Nanobody substitutions against a Eubacteriales NTP pyrophosphohydrolase

The target is a Eubacteriales protein of the NTP pyrophosphohydrolase group, which includes oxidative damage repair enzymes.

Target sequence: MRSFAGGVVFSGDKVLLLKNERDEWVLPRGVMHDGELSSEAAVRRIREESGIATEIVFTAGQTSYEFSSTTHKKPFCNKTTWYIMKSLNGENKMKNNSSRFMDFVRIDEAMNLINSGHDKSLVSLSYKKYRELEQNKEKEYALN

Starting nanobody, numbered sequentially along the chain like the target: EVQLVESGGGLVQAGGSLRLSCVASGITIRNALMAWYRQPPGNERDWVATIWEKYTVYADSVKGRFTVSRDNAKNTLYLQMNSLEPEDTATYYCWDLSNGIWGQGTLVTVSS

The predicted pose of the binder on its target:
């Protein structure tokens, strides 16, 4: 079993997506290093792949799926820990060495671009939670 | 052991309604990321709807017609399907996204 950490990264009403090797729009995630917390891995990997610095605002939980390996002939199970995140540099990525295409896209557009029901679920449900959390912070700040 | 058992499928006329049930054991579904998927004959599985906490999301093809819900006391996930169309014919699967587990499925056939 390999452990991954990833993020659903928001800037306003947009979410960060990357293209994978198969030209599919996906959420950013990466393999955790030995001794690394999943929260550290998510922030690190997103910075490396996209140039976006992030703040974790909530956990979205884990997803698991099986996949086949051509080298092992048996299904593998991967777990990804997902975090709801806010971009600290808006849509403006910092220079990085990644050649992968990335973009912040509106939520309704992201739902059309993503093929995976897992990722569609993560984007839509995380956005609803993110908006609720943002509204609660606004109310709390206004009362103080 | 986590187990998901779907039921409620059957033959229904276009325009009709069905309610599917998914009884979970080995987990509590209250805070789980739970989904319905369907596999039309000869096709790949399609995502239908997901529920997490109080939030729901639906595929465009079922919005306004299908409602996902749960009963935490019975540890049961539901899919209420209204205004059924022949294109809704599929085996419907309850899916625990967090554990990567799905049930055996329940067949829904919508006749014209």
């Amino acid at each position: 079993m390999r452990s991954f950490a990833g993020g659903v990264v928001f800037s306003g009403d947009k979410v960060l997506l990357l293209k994978n090797e198969r030209d599919e729009w996906v959420l950013p995630r990466g393999v955790m290093h030995d001794g690394e917390l999943s929260s550290e891995a998510a922030v690190r990997r997103i910075r490396e792949e996209s140039g976006i610095a992030t703040e974790i605002v909530f956990t979205a939980g884990q997803t698991s799926y099986e996949f086949s390996s051509t080298t092992h002939k048996k299904p593998f199970c991967n777990k990804t820990t997902w975090y709801i995140m806010k971009s600290l540099n808006g849509e403006n990525k910092m220079k990085n060495n990644s050649s992968r295409f990335m973009d912040f896209v509106r939520i309704d557009e992201a739902m059309n671009l993503i093929n995976s029901g897992h990722d569609k679920s993560l984007v839509s449900l995380s956005y609803k939670k993110y908006r609720e959390l943002e509204q609660n912070k606004e109310k709390e700040y206004a009362l103080n | 052991e986590v187990q998901l058992v779907e039921s409620g499928g059957g033959l229904v006329q276009a325009g009709g309604s069905l309610r599917l049930s998914c009884v979970a054991s080995g987990i509590t579904i209250r805070n789980a990321l739970m989904a319905w998927y369907r596999q039309p004959p000869g096709n790949e599985r399609d995502w239908v709807a997901t529920i997490w906490e109080k939030y729901t999301v639906y595929a465009d093809s079922v919005k306004g017609r299908f409602t996902v819900s749960r009963d935490n006391a019975k540890n049961t996930l539901y899919l209420q399907m209204n205004s059924l169309e022949p294109e809704d014919t599929a085996t419907y699967y309850c899916w625990d996204l967090s554990n990567g587990i799905w049930g055996q499925g329940t067949l829904v056939t919508v006749s014209s």

Every structure and binding outcome described here is a computational prediction, not a measurement.

The first variant carries T50E, in the binder's CDR2, and predicted binding is far weaker than for the starting design. T50 donates or accepts a hydrogen bond with target S121 and packs against both S121 and L125, on a helix of the target. With glutamate, the model finds no reliable binding arrangement, so there are no new contacts to examine. A likely explanation is that a longer, charged side chain cannot be accommodated in a snug, partly nonpolar site that suits threonine. T50 stays.

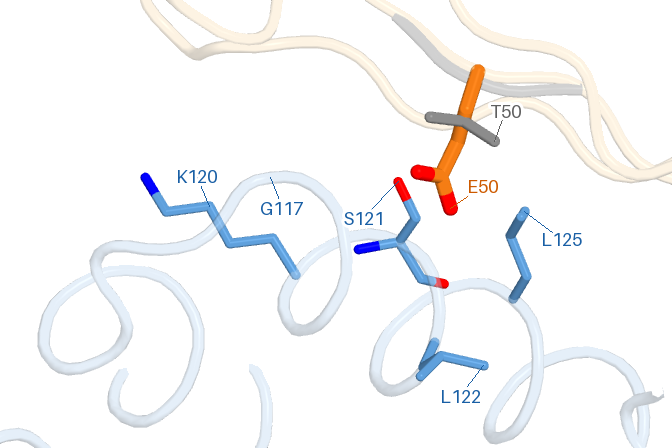
T50E laid onto the earlier design's pose near target G117, K120, S121, L122 and L125, with the old side chain gray, the new one orange and target residues blue. Only one of the repeated predictions is pictured each time, with dashes for its possible hydrogen bonds; the text goes by what most predictions agree on, which may be fewer bonds.

L97M, in CDR3, improves predicted binding. Leucine makes a backbone-to-backbone hydrogen bond with target S64 and packs against target H118. Methionine keeps both and also reaches target S121, plausibly because its unbranched, flexible side chain follows the surface more easily. The gain comes even though binder Y37 loses its hydrogen bond to the H118 backbone and binder W95 no longer rests on H118. This variant becomes the best design so far.

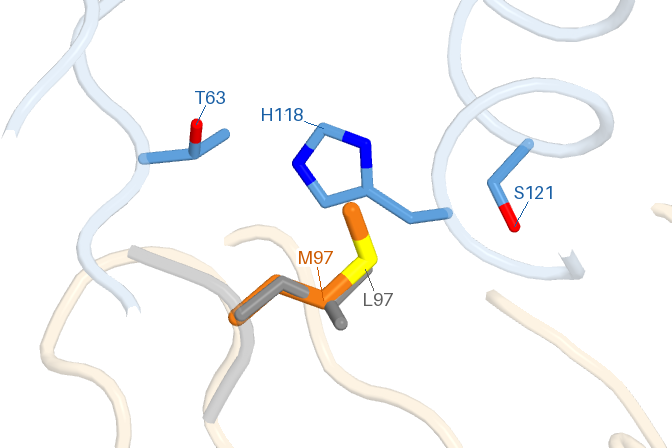
L97M with target T63, H118 and S121.

With A32S added in CDR1, predicted binding is stronger. Neither alanine nor serine touches the target consistently, so the contacts do not explain the result. An effect on the shape of the binder's own loop is possible but unconfirmed. S32 is carried forward together with M97.

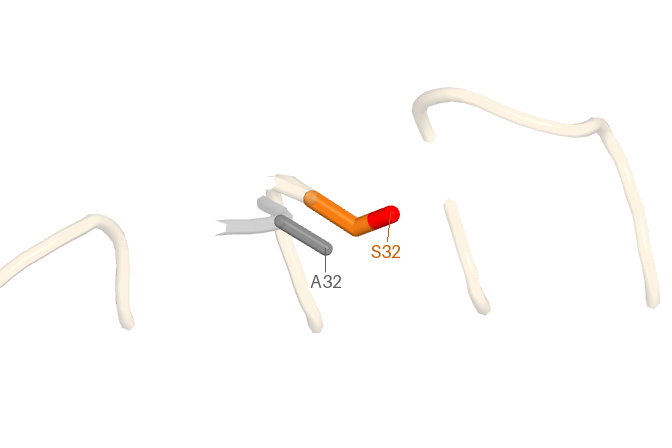
A32S, with no target residue close enough to be drawn.

G100Q, in CDR3, is predicted to impair binding severely. Glycine only grazes target S64, whereas glutamine forms hydrogen bonds to target Q62 and S64 and packs against S64 and K79. Binder Y37 and W95 also gain contacts with target H118, while binder M97 loses its packing on S121. The added contacts would suggest a benefit and do not account for the loss. Glycine permits backbone shapes that other residues adopt poorly, and the loop may depend on that freedom. G100 is retained.

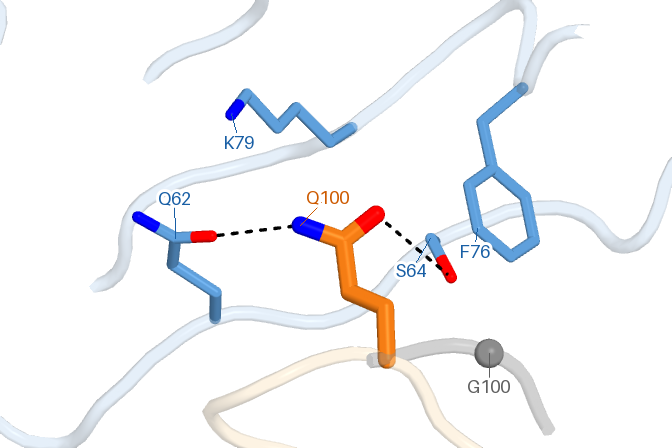
G100Q with target Q62, S64, F76 and K79.

The next variant has Y55R in CDR2, and the predicted effect is strongly negative. The tyrosine ring lies against target K128 and K129, with a hydrogen bond to target E132. Arginine might seem a good partner for that glutamate, but the model cannot place this variant on the target with confidence. The substitution probably trades a flat ring, well suited to the hydrocarbon stems of lysines, for a positive charge that they repel. It is discarded.

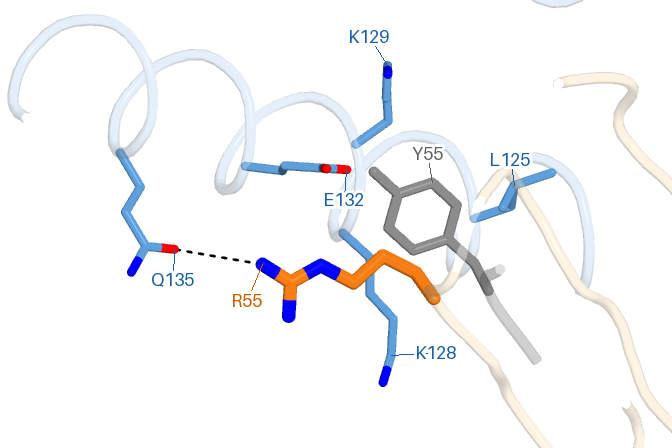
Y55R with target L125, K128, K129, E132 and Q135.

At the same position, Y55W reduces predicted binding. Tryptophan packs against target K128, K129 and E132, but the hydrogen bond to E132 disappears and the binder shifts on the target. Binder R45 now meets target F67 and binder W47 gains a hydrogen bond to S121, while binder E53 comes close to the like charge of E132. Binder W52 leaves target A60, and M97 and S98 lose their backbone hydrogen bonds to target S64. The larger ring seems to fit only by moving the whole nanobody, at a cost to distant contacts. Y55 remains.

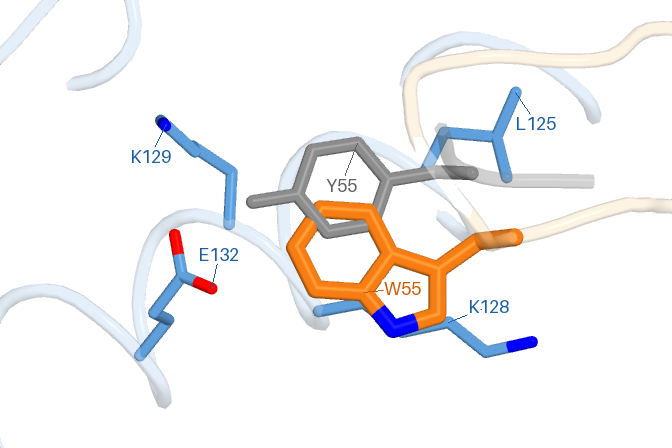
Y55W with target L125, K128, K129 and E132.

For W52Y, also in CDR2, predicted binding is much weaker. In the best design so far, W52 spans target F58, A60 and I84 on the strands and L125 and K129 on the helix. Tyrosine keeps only the contact with A60. Binder T50 also loses its packing on L125, and M97 its packing on S121. This largely hydrophobic patch appears to need the full breadth of tryptophan's double ring, so W52 is kept.

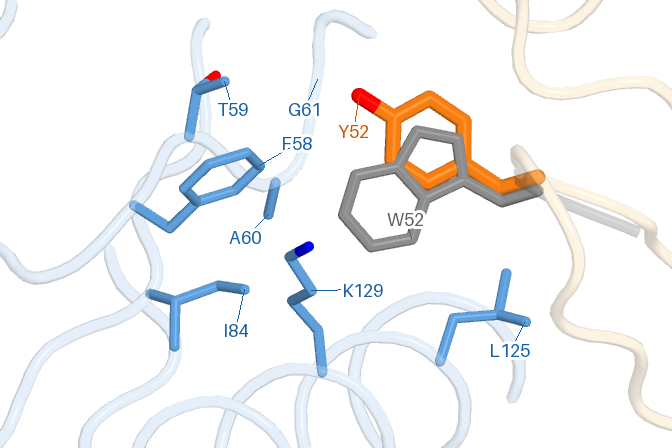
W52Y with target F58, T59, A60, G61, I84, L125 and K129.

Introducing N99P in CDR3 sharply reduces predicted binding. Asparagine has only marginal contact with target S64. Proline makes a backbone hydrogen bond to it, but the binder settles in a different position. Binder M97 loses its own backbone bond to S64 and its packing on H118, and W52 loses contact with A60. In exchange, binder L33 packs on target L125 and Y37 gains hydrogen bonds to H118. Proline's constrained backbone probably reshapes the loop and dislodges M97, which these gains do not offset. The substitution is dropped.

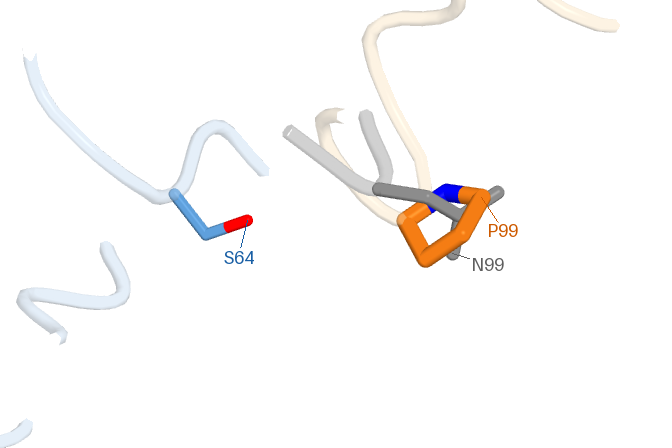
N99P with target S64.

Y55F, in CDR2, leaves predicted binding essentially unchanged. Phenylalanine packs against target K128, K129 and E132 but has no hydroxyl to bond with E132, and binder E53 again approaches that glutamate. Since tryptophan shows these same two features, neither is likely to explain its poorer result alone. What seems to matter at position 55 is an uncharged aromatic ring of the right size. With no gain from the change, the design keeps tyrosine.

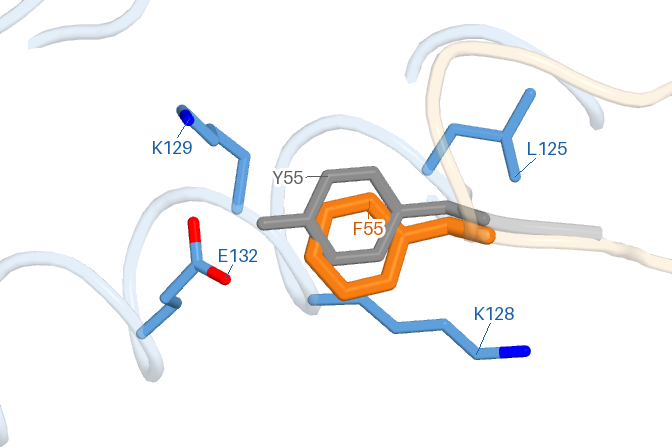
Y55F with target L125, K128, K129 and E132.

V57D, further along CDR2, has a large negative effect on predicted binding. Valine packs against target S124 and L125, and the aspartate variant yields no dependable model of the complex. Although the target has lysines nearby, the likely problem is that a short carboxylate would have to shed water to sit against a leucine. V57 stays in place.

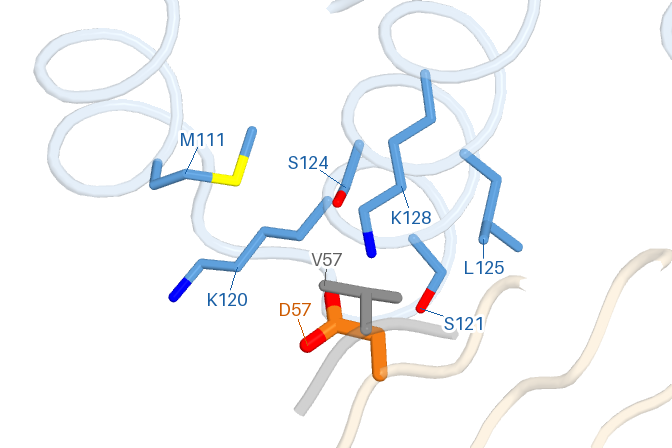
V57D with target M111, K120, S121, S124, L125 and K128.

When CDR3 carries M97S, predicted binding is greatly reduced. Serine preserves the backbone hydrogen bond with target S64 and touches target T63, but it loses methionine's packing against H118 and S121. Binder W95 picks up contact with H118 and W47 a hydrogen bond to S121, without making up the difference. Both leucine and methionine reach H118, which suggests that this position needs a sizeable nonpolar side chain as well as the backbone bond. M97 is retained.

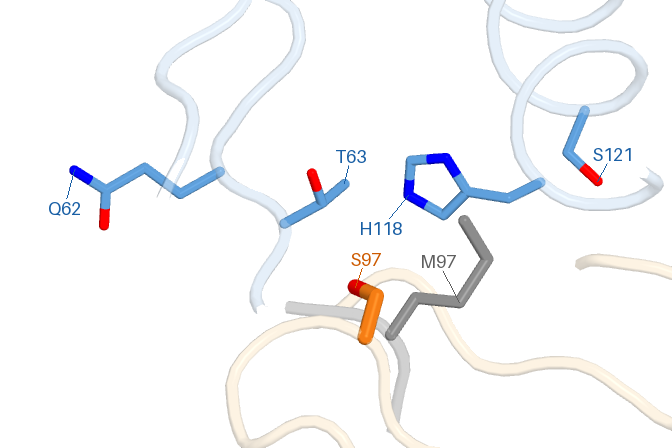
M97S with target Q62, T63, H118 and S121.

L33W, in CDR1, is predicted to improve binding. Leucine only brushes target A60, L122 and L125. Tryptophan forms a hydrogen bond to the backbone of A60 and packs against T63, S121, L122 and L125. It appears to fill space left open between strand and helix, with a ring NH well suited to pairing with a backbone carbonyl. Binder Y55 also gains packing on target L125, W95 on S64 and M97 on T63, while M97 gives up S121 and S98 loses its backbone bond to S64. W33 joins S32 and M97 in the best design so far.

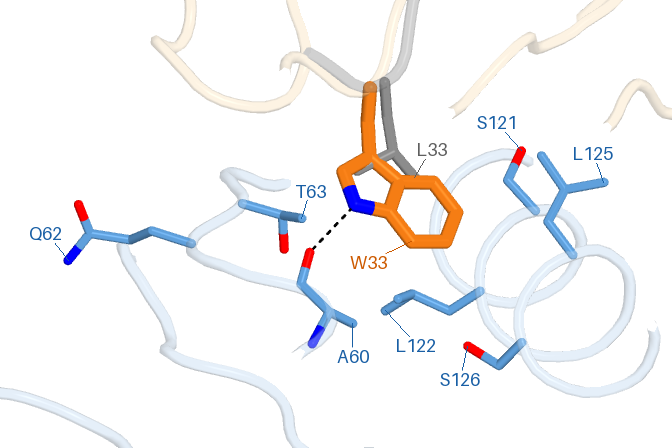
L33W with target A60, Q62, T63, S121, L122, L125 and S126.

With T56S in CDR2, predicted binding is about the same. Both threonine and serine form a hydrogen bond to target K128 through the binder's backbone. Removing a side-chain methyl group would be expected to matter little to such a contact. The design keeps T56.

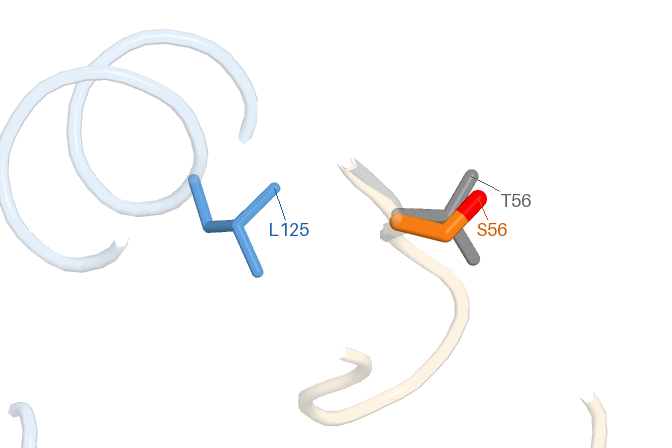
T56S with target L125.

The variant T50K, in CDR2, is predicted to bind far more weakly. Threonine's hydrogen bond to target S121 and its packing on S121 and L125 have no identifiable replacement, because the model gives no trustworthy placement of the binder. Since glutamate also impairs predicted binding here, the sign of the charge is unlikely to be the issue. Excess length, burial of a charge, or both would fit the results. The substitution is not adopted.

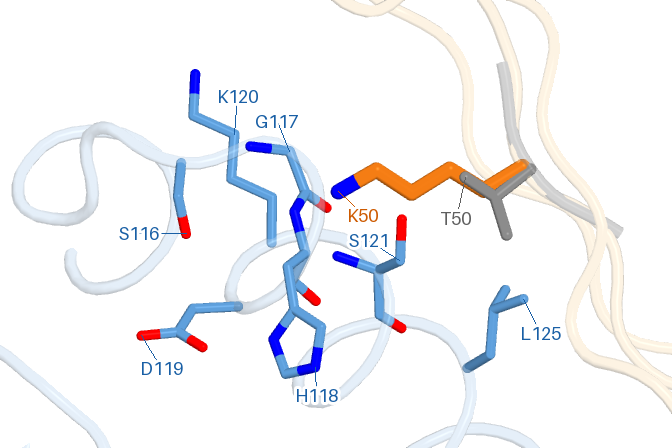
T50K laid onto the earlier design's pose, with target S116, G117, H118, D119, K120, S121 and L125.

For T50R, the predicted effect is strongly negative as well. Arginine offers more ways to form hydrogen bonds than threonine, yet again no convincing complex emerges. This supports the inference that the space against target S121 and L125 calls for a compact, neutral residue. Every replacement tried here is both larger and charged, so the two causes cannot be separated. T50 stays.

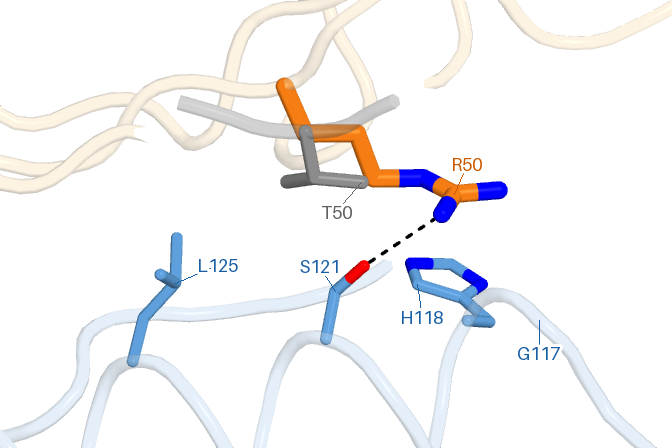
T50R with target G117, H118, S121 and L125.

S98P, in CDR3, makes no appreciable difference to predicted binding. Serine's hydrogen bond to the backbone of target Q62 gives way to a bond from the proline backbone to target K79, and binder W95 loses its packing on S64. The exchange seems roughly even. Proline is thus tolerated here although it is costly at neighbouring position 99, perhaps because M97 keeps its contacts in this case. S98 is retained.

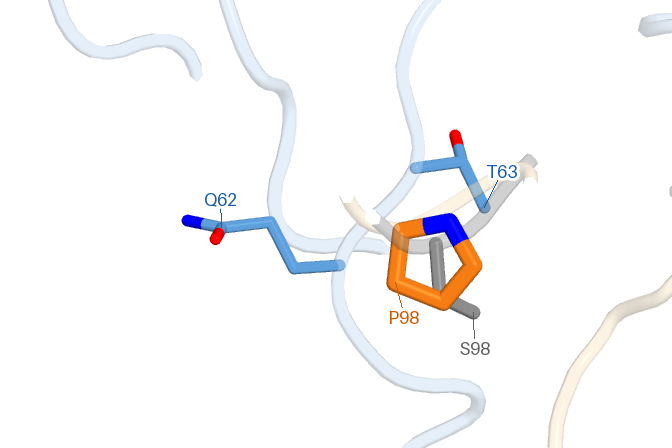
S98P with target Q62 and T63.

Predicted binding is effectively unchanged by I51L in CDR2. Isoleucine and leucine both make only glancing contact with target L125. Swapping similar nonpolar residues at a position that contributes little directly would be expected to be neutral. The design keeps I51.

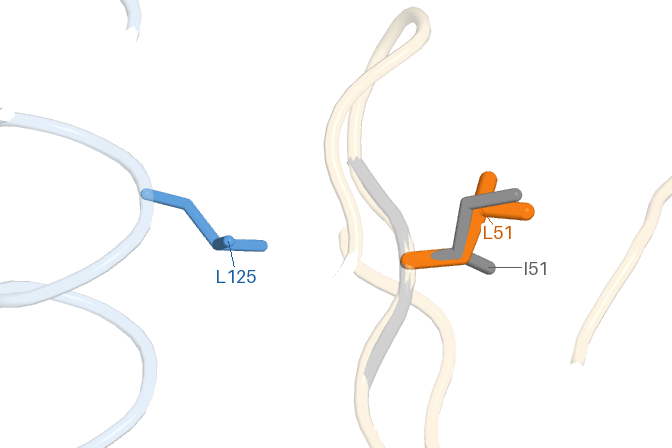
I51L with target L125.

The best design overall combines A32S, L33W and L97M. Its predicted binding is much stronger than that of the starting nanobody, and its interface is modelled with confidence.

Final sequence: EVQLVESGGGLVQAGGSLRLSCVASGITIRNSWMAWYRQPPGNERDWVATIWEKYTVYADSVKGRFTVSRDNAKNTLYLQMNSLEPEDTATYYCWDMSNGIWGQGTLVTVSS

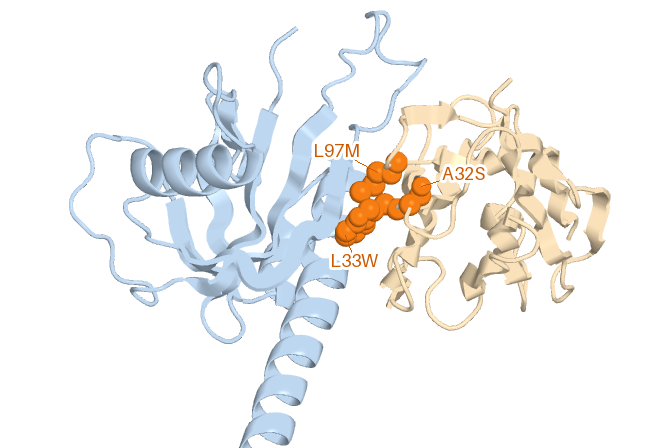
The whole final complex, with the target pale blue, the binder pale orange and the side chains that differ from the start as orange spheres.

The predictions favor a binder that covers the target helix around S121 and L125 and bridges to the strand residues F58, A60, T63 and I84. Tryptophans at binder positions 33 and 52 suit this surface better than the smaller residues tried. Along the helix, the models favor compact, neutral T50 and nonpolar V57, with tyrosine or phenylalanine at position 55 against target K128 and K129. In CDR3, they favor methionine at position 97, packed on target H118 with its backbone bonded to S64. Serine is preferred to alanine at position 32, for reasons the contacts leave open.

The final model also has salt bridges from binder E53 to target K129 and from K54 to E132. Framework W47 rests on target G117 and K120, and binder Y37, W95 and W102 gather around target E66. None of these binder positions is tested by substitution, so their importance is uncertain.

The predictions argue against long charged residues at binder position 50, arginine or tryptophan at 55, aspartate at 57, and shrinking W52 or M97. They also disfavor proline at 99 and glutamine in place of G100, even though both make new contacts. I51L, T56S and S98P are tolerated without predicted benefit. Overall, the models favor well-fitted, mostly nonpolar packing between helix and strands, with the CDR3 backbone left in place against S64.